# Editing a minibinder against NadR

The target is the transcription repressor NadR from Eubacteriales, possibly just one domain.

Target: MDAAGRRAAILARMERAAEPVKGGELSREFSVSRQVIVQDIALLRAQGHPVLATPAGYMLPAAAPAPCARAVLCAHEGFERMREELYAVVDAGATVEDIVVTHPVYGEFRAMLMLSSRRQVDAFVENAAWQDAAPLSALLTDGAHLHTLTAPDERTLDAACDALRRGGFLTA

Starting binder: STKEERYQEVTQDIEELYLENGINLEIKFFNLEAIEDATEDLVPKSSGSVREGLERILEKAREINQ

Predicted structure:
């Protein structure tokens, strides 16, 4: 690994870390002296990366937090069950980002939804183009479809998944 | 590849058609060699805008595979 590659790996390590990363840990991980790590950090800063040096180690300032996300596999018979399914998610405080139907030979069809309220769910399920396309999962699968759910925290995602499970919509 | 680019043209056209109807759709094919046969099987089972989209894919697949 050359020096530029090492610096990119150090940056990636700090990007995914939940806590500051100590210089000694980086020295061991990349098999270089601590002085080389100090130089790497200085060069990263010179390149515009906002690395903070703290007593607990090196870190990057937090970006705006991404919402928590989870993929769920759902299935149900009948168009009317889709409204009930989507209500379960939004009532729990989560957002339905999409619906995905996947066929391993043919491909993937993804509709972007961004539903976070009953009003939005109603507008979607009553959309004439959606009503025409509603059996898409039946065309490509036996009624199975995926959703990406997002929420401010994992507890909200847990509540949404529990509501889907209680309604009989989760298949796994 | 040129085949991938030709299929992307039809998926873009279909995605625009769905968007005009209020649906933001993304299409990704996994197996370009299987598209014609798979689409031929799906068209008779479909209706409305789904059928229109599948018919556009089938027309393009036949053109590509001639």
């Amino acid at each position: 690994m050359d020096a530029a590659g090492r610096r990119a790996a150090i940056l990636a390590r700090m990007e995914r870390a939940a806590e500051p990363v100590k210089g000694g840990e980086l020295s061991r991980e990349f098999s270089v002296s601590r002085q080389v790590i100090v130089q790497d950090i200085a060069l990263l800063r010179a390149q515009g990366h906002p690395v903070l040096a703290t007593p607990a180690g090196y870190m990057l300032p937090a970006a705006a937090p991404a919402p928590c996300a989870r993929a769920v596999l759902c299935a149900h018979e009948g168009f009317e069950r889709m409204r009930e399914e989507l209500y379960a998610v939004v009532d729990a405080g989560a957002t339905v980002e999409d619906i995905v139907v996947t066929h391993p030979v043919y491909g993937e069809f993804r509709a972007m939804l961004m539903l976070s309220s009953r009003r939005q769910v109603d507008a979607f399920v009553e959309n004439a183009a959606w009503q025409d396309a509603a059996p898409l999962s039946a065309l490509l699968t036996d009624g199975a479809h995926l959703h990406t759910l997002t929420a401010p925290d994992e507890r909200t995602l847990d509540a949404a998944c529990d509501a889907l499970r209680r309604g009989g919509f989760l298949t796994a | 590849s040129t085949k991938e680019e030709r299929y992307q043209e039809v998926t873009q056209d279909i995605e625009e058609l769905y968007l005009e109807n209020g649906i933001n759709l993304e299409i990704k094919f996994f197996n370009l060699e299987a598209i014609e046969d798979a689409t031929e099987d799906l068209v008779p089972k479909s209706s409305g805008s789904v059928r229109e989209g599948l018919e556009r894919i089938l027309e393009k697949a036949r053109e590509i595979n001639q």

The binder's strand pairs with the target's Glu108–Met112 strand, while its helices rest against target Tyr106, Ala133 and Leu139. All structures and binding outcomes here are computed, not measured. Each mutant is built on and compared with the reference, the best design so far.

## Ile23 to Thr, Phe29 to Met, Asn31 to Met, Ser49 to Val

Binder Ile23 touches target Asn127 and Trp130, Phe29 and (faintly) Asn31 meet target Tyr106, and Ser49 hydrogen-bonds to target Asp132. Is this mutant a downgrade?

Prediction: Yes, a large one. No reliable pose emerges, and no single edit can be blamed.

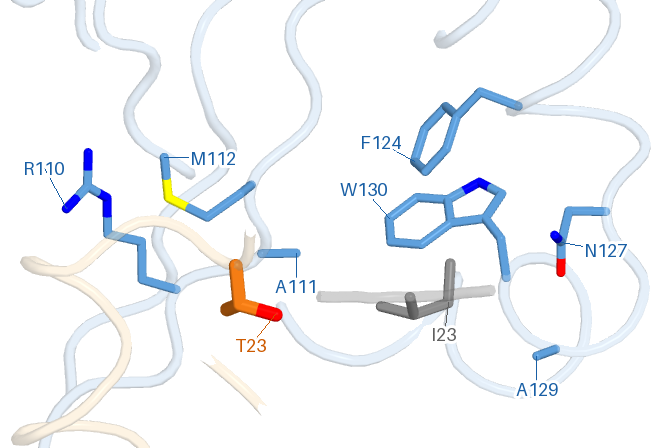
Ile23 to Thr overlaid near target Asn127 and Trp130, with old side chains gray, new ones orange and target residues blue. Here and below, any dashes link polar atoms that lie close in one sampled model; the text counts only contacts that most of the models share.

## Val50 to Tyr

Binder Val50 rests on target Ala133. Does tyrosine strengthen the hold?

Prediction: No, binding gets much weaker. The pose becomes uncertain, perhaps because the ring is too bulky here.

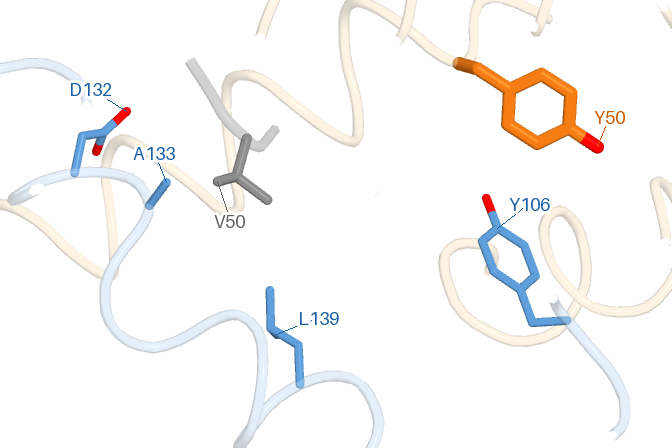
Val50 to Tyr overlaid near target Asp132 and Ala133.

## Phe30 to Lys

Binder Phe30 contacts target Thr102, Pro104, Gly107 and Glu108, with a backbone bond to target Tyr106. How well does the mutant bind?

Prediction: Probably far better, and it becomes the reference. Lys30 keeps that bond and lies along target Pro104–Tyr106. The binder shifts, bringing its Phe29 onto target Phe109 and its Ala34 and Asp37 onto target Tyr106. This reseating may explain the gain.

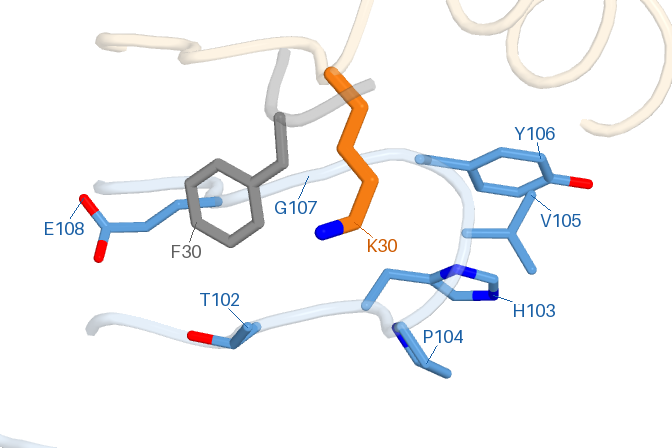
Phe30 to Lys beside target Pro104–Tyr106.

## Asp37 to Pro, Ala38 to Val, Asp41 to Glu, Lys45 to Asn

The first three positions touch target Tyr106, while Lys45 grazes target Asp132. What would you expect?

Prediction: Much weaker binding, likely. The pose shifts and all three leave target Tyr106, with Val38 meeting target Val105 instead. Proline may distort the helix.

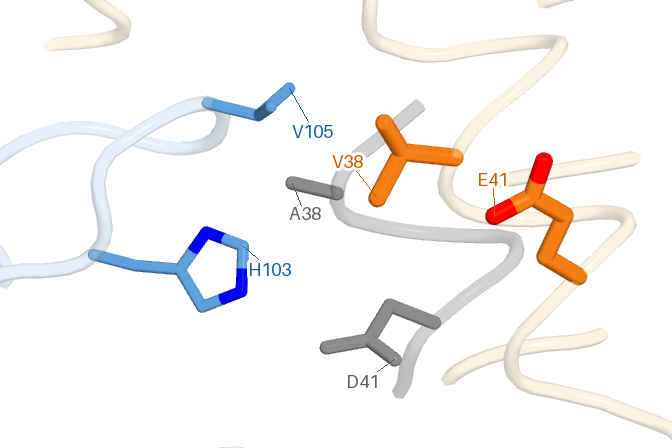
Ala38 to Val and Asp41 to Glu near target His103 and Val105.

## Ile23 to Thr, Leu25 to Phe, Lys30 to Arg, Ser47 to Gly

In order, these contact target Trp130, Ala111, Pro104–Tyr106 and Asp132. Is this a better binder?

Prediction: No, a far poorer one, without a dependable pose. Lost hydrophobic packing or crowding could contribute.

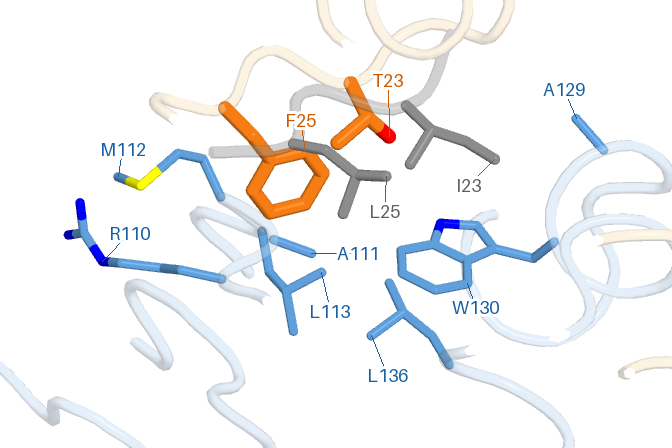
Leu25 to Phe and Ile23 to Thr overlaid near target Ala111 and Trp130.

## Ile23 to Val, Asn24 to Asp, Leu25 to Phe, Lys45 to Asn

Binder Asn24 pairs its backbone with target Met112. The others touch target Trp130, Ala111 and, lightly, Asp132. Should this count as a downgrade?

Prediction: Yes, a steep one. Asp24 gains a salt bridge to target Arg45 but loses the Met112 pairing, possibly displaced by the larger Phe25 next door.

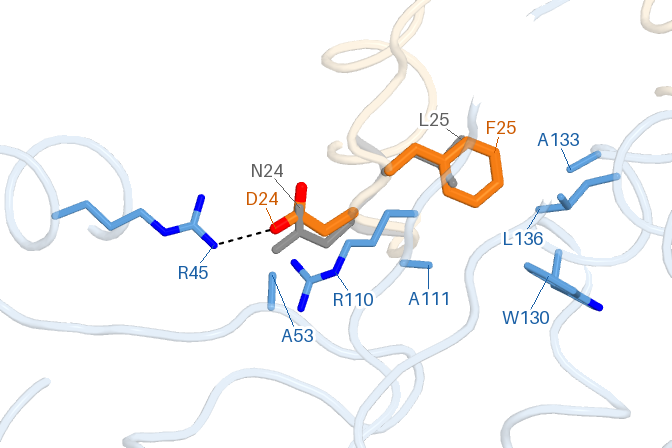
Asn24 to Asp and Leu25 to Phe near target Arg45 and Ala111.

## Leu42 to Asn

Binder Leu42 sits against target Pro135. Does asparagine tighten binding?

Prediction: No, it weakens sharply, and no clear pose remains. A polar amide probably suits this nonpolar contact poorly.

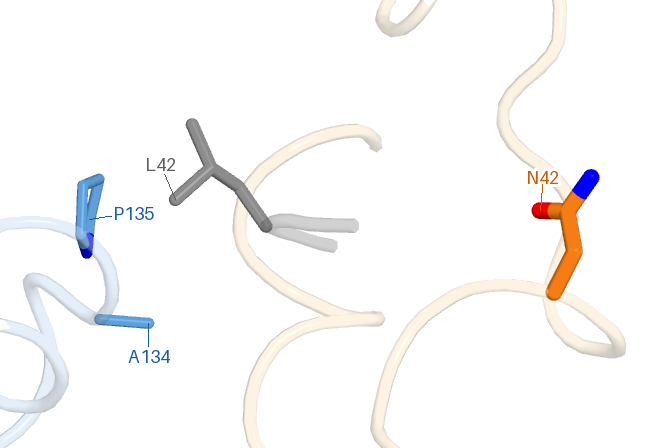
Leu42 to Asn overlaid near target Ala134 and Pro135.

## Asn24 to Glu

Binder Asn24 lies against target Met112, backbone bonded to backbone. How does the mutant fare?

Prediction: Probably less well. Glu24 reaches target Arg45 and Ala53 but gives up Met112. The new salt bridge apparently cannot repay the lost strand pairing.

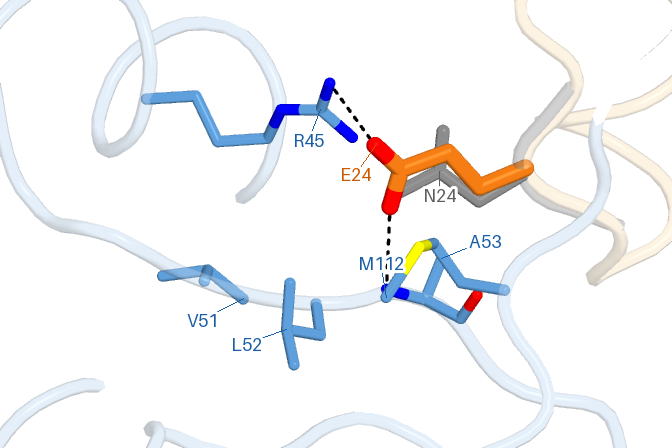
Asn24 to Glu among target Arg45, Ala53 and Met112.

## Ile23 to Met, Lys28 to Gln, Phe29 to Trp, Lys30 to Leu

These meet target Trp130, Glu108, Phe109 and Pro104–Tyr106, respectively. What should happen?

Prediction: Expect much weaker binding. The model finds no convincing pose, leaving the cause unresolved.

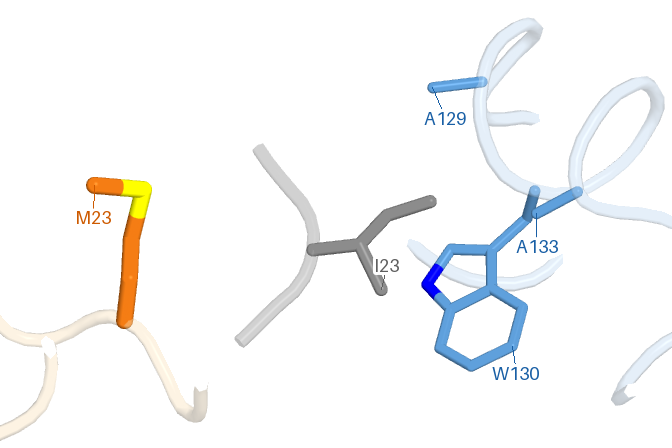
Ile23 to Met overlaid near target Ala129 and Trp130.

## Asn24 to Tyr, Lys30 to Ser, Asp41 to Trp, Ser46 to Tyr

The old residues touch target Met112, Pro104–Tyr106, Tyr106 and, faintly, Asp132. Does this make a better binder?

Prediction: No, a much poorer one. Tyr24 reaches target Ala53–Pro55 and Trp41 spreads over target Tyr106 and Phe109. However, the binder shifts and loses its Met112 pairing, which may outweigh the added aromatic contact.

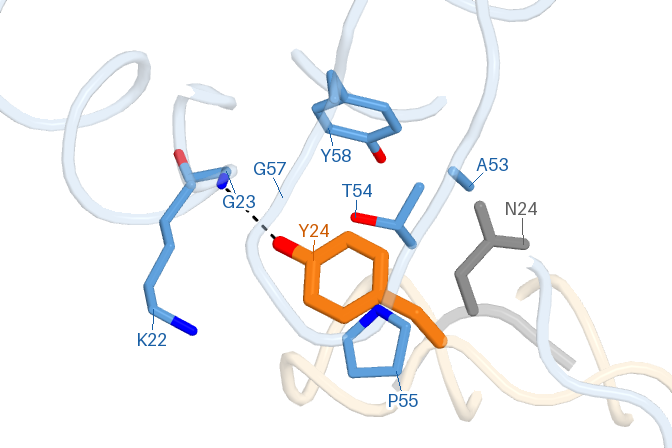
Asn24 to Tyr near target Ala53, Pro55 and Tyr58.

## Asn21 to Ile, Leu25 to Pro, Ala34 to His, Ala38 to Phe

Binder Asn21 brushes target Ala129, Leu25 contacts target Ala111 and Leu136, and both alanines meet target Tyr106. Is this a step down?

Prediction: Yes, a large one, with no trustworthy pose. Proline, lacking a backbone NH, may disrupt the strand, though it is not tested alone.

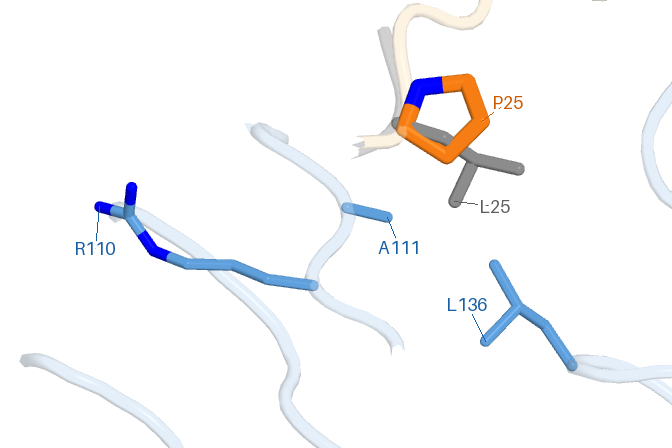
Leu25 to Pro overlaid near target Ala111 and Leu136.

## Ile27 to Tyr, Phe29 to Met, Lys30 to Ile, Ala38 to Ser

The first two rest on target Phe109 and the others on target Tyr106. Do the edits strengthen binding?

Prediction: No, it falls greatly and the pose is unresolved. Replacing both partners of target Phe109 may spoil the fit.

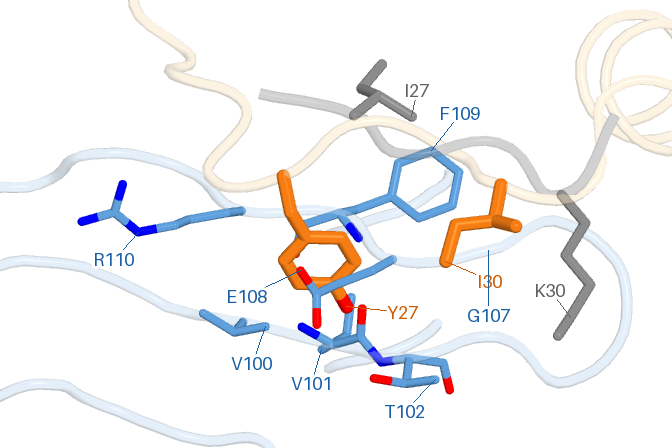
Lys30 to Ile and Ile27 to Tyr overlaid near target Gly107–Phe109.

## Ala38 to Leu

Binder Ala38 touches target Tyr106. How well does the leucine version bind?

Prediction: Probably about as well, so the reference stays. Leu38 also reaches target Phe109, but binder Phe29 loses that contact, suggesting an even trade.

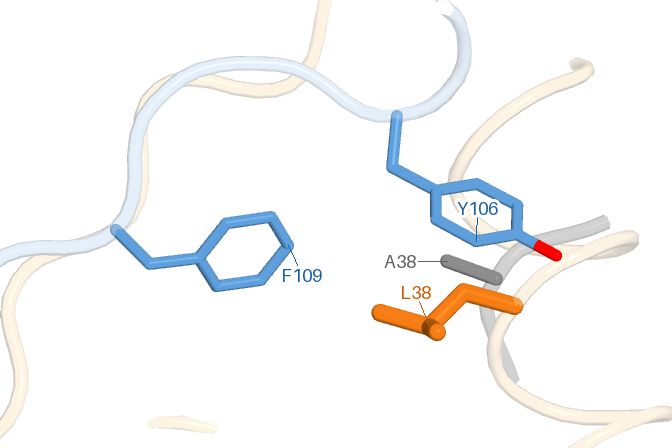
Ala38 to Leu beside target Tyr106 and Phe109.

## Asn24 to Asp, Lys30 to Phe, Pro44 to Ala, Lys45 to Asn

Binder Asn24 pairs with target Met112, Lys30 lines target Pro104–Tyr106, Pro44 has no stable partner and Lys45 skims target Asp132. What would you expect?

Prediction: Roughly unchanged binding, and the reference stays. Asp24 bridges to target Arg45 while keeping Met112, and Asn45 bonds to target Ser137. These gains may offset restoring Phe30, which now also lies along target Pro104–Tyr106.

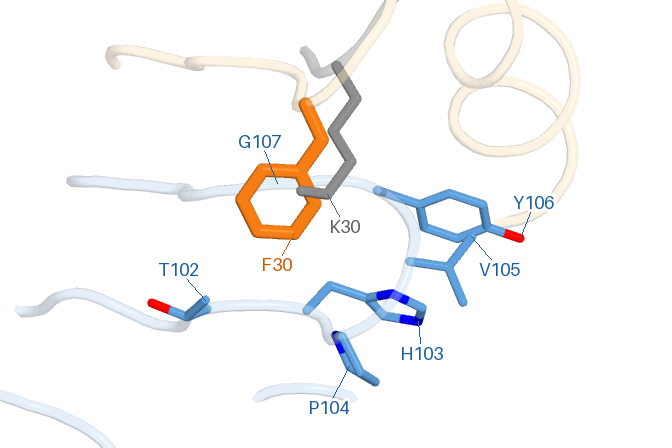
Lys30 to Phe beside target Pro104–Gly107.

## Ile23 to Met, Ala34 to Trp, Asp41 to Ala, Leu42 to Ile

Binder Ile23 contacts target Trp130, Ala34 and Asp41 target Tyr106, and Leu42 target Pro135. Is this binder better?

Prediction: No, far poorer. Trp34 moves to target Val105, while binder Lys30 stops packing against target Pro104 and Val105. Crowding at this loop is one possible cause.

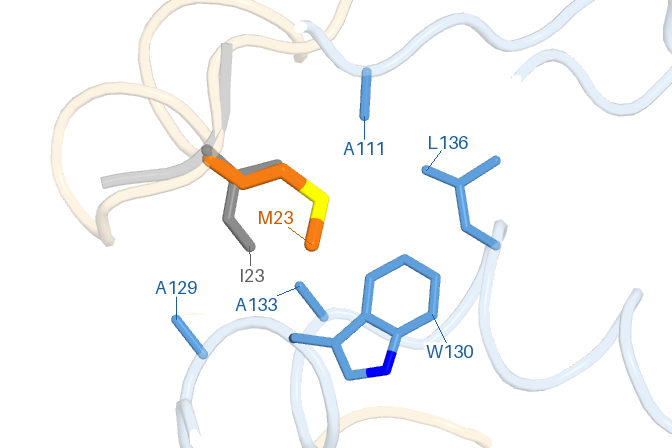
Ile23 to Met near target Ala111, Trp130 and Ala133.

## Leu19 to Tyr, Asn24 to Asp, Asp37 to Ser, Val50 to Ile

Binder Leu19 and Val50 have no lasting target contacts, Asn24 pairs with target Met112, and Asp37 touches target Tyr106. Is this a downgrade?

Prediction: No, an upgrade, and all four edits enter the reference. Tyr19 lies against target Ile41, Arg45 and Ala53 and hydrogen-bonds to the target's Val51 backbone. Asp24 adds the Arg45 salt bridge while retaining Met112. Ser37 still touches target Tyr106, and Ile50 stays clear. The newly engaged patch plausibly helps, though no edit is isolated.

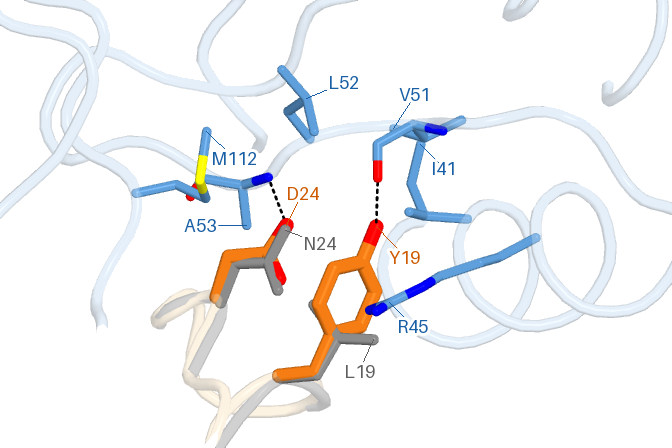
Asn24 to Asp and Leu19 to Tyr near target Ile41, Arg45 and Met112.

## Glu20 to Phe, Leu25 to Ile, Lys30 to Arg, Ala34 to Glu

These touch target Val38, Ala111, Pro104–Tyr106 and Tyr106, respectively. Do the edits strengthen the hold?

Prediction: No, it gets much weaker. Arg30 adds bonds to the target loop's backbone, but binder Glu34 and Ser37 leave target Tyr106, and Ile25 replaces Phe29 on target Phe109. The rearranged packing may be responsible.

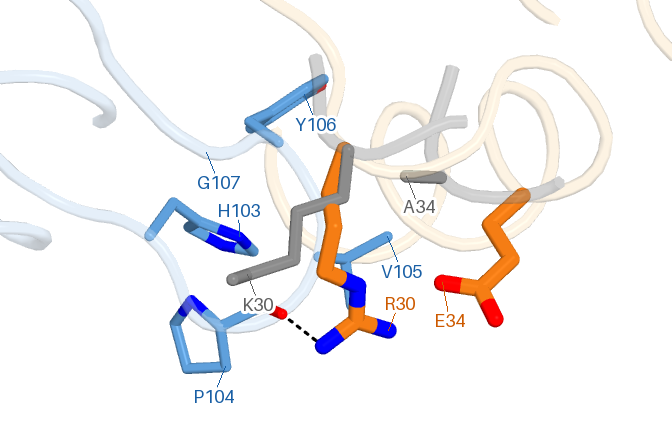
Lys30 to Arg and Ala34 to Glu near target Pro104–Tyr106.

## What this target wants

The best design carries Tyr19, Asp24, Lys30, Ser37 and Ile50, and is predicted to bind far better than the start.

Final binder: STKEERYQEVTQDIEELYYENGIDLEIKFKNLEAIESATEDLVPKSSGSIREGLERILEKAREINQ

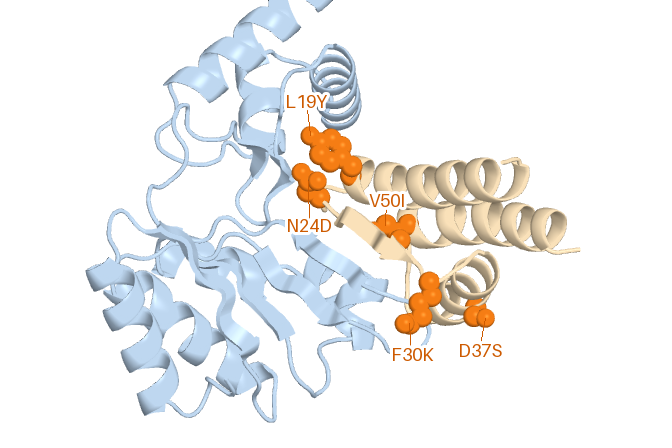
The final complex, target pale blue and binder pale orange, with changed side chains as orange spheres.

The predictions favor unbroken backbone pairing from binder positions 24, 26, 28 and 30 to target Met112, Arg110, Glu108 and Tyr106. Between them, nonpolar binder Leu25, Ile27 and Phe29 cover target Ala111 and Phe109, with Ile23 on target Trp130.

They favor lysine at binder position 30, although phenylalanine can be accommodated alongside other edits. Binder Tyr19 and the short acid Asp24 appear to suit the patch around target Arg45. Position 42 needs a nonpolar side chain such as leucine against target Pro135. Small residues at binder positions 34, 37 and 38 fit against target Tyr106, with leucine tolerated at 38.

The predictions disfavor Glu24, Asn42 and, in the starting pose, Tyr50. Prolines in the binder's strand or at 37, and bulk at 34, are suspect but tested only in combination. Above all, avoid gaining side-chain contacts at the cost of strand pairing.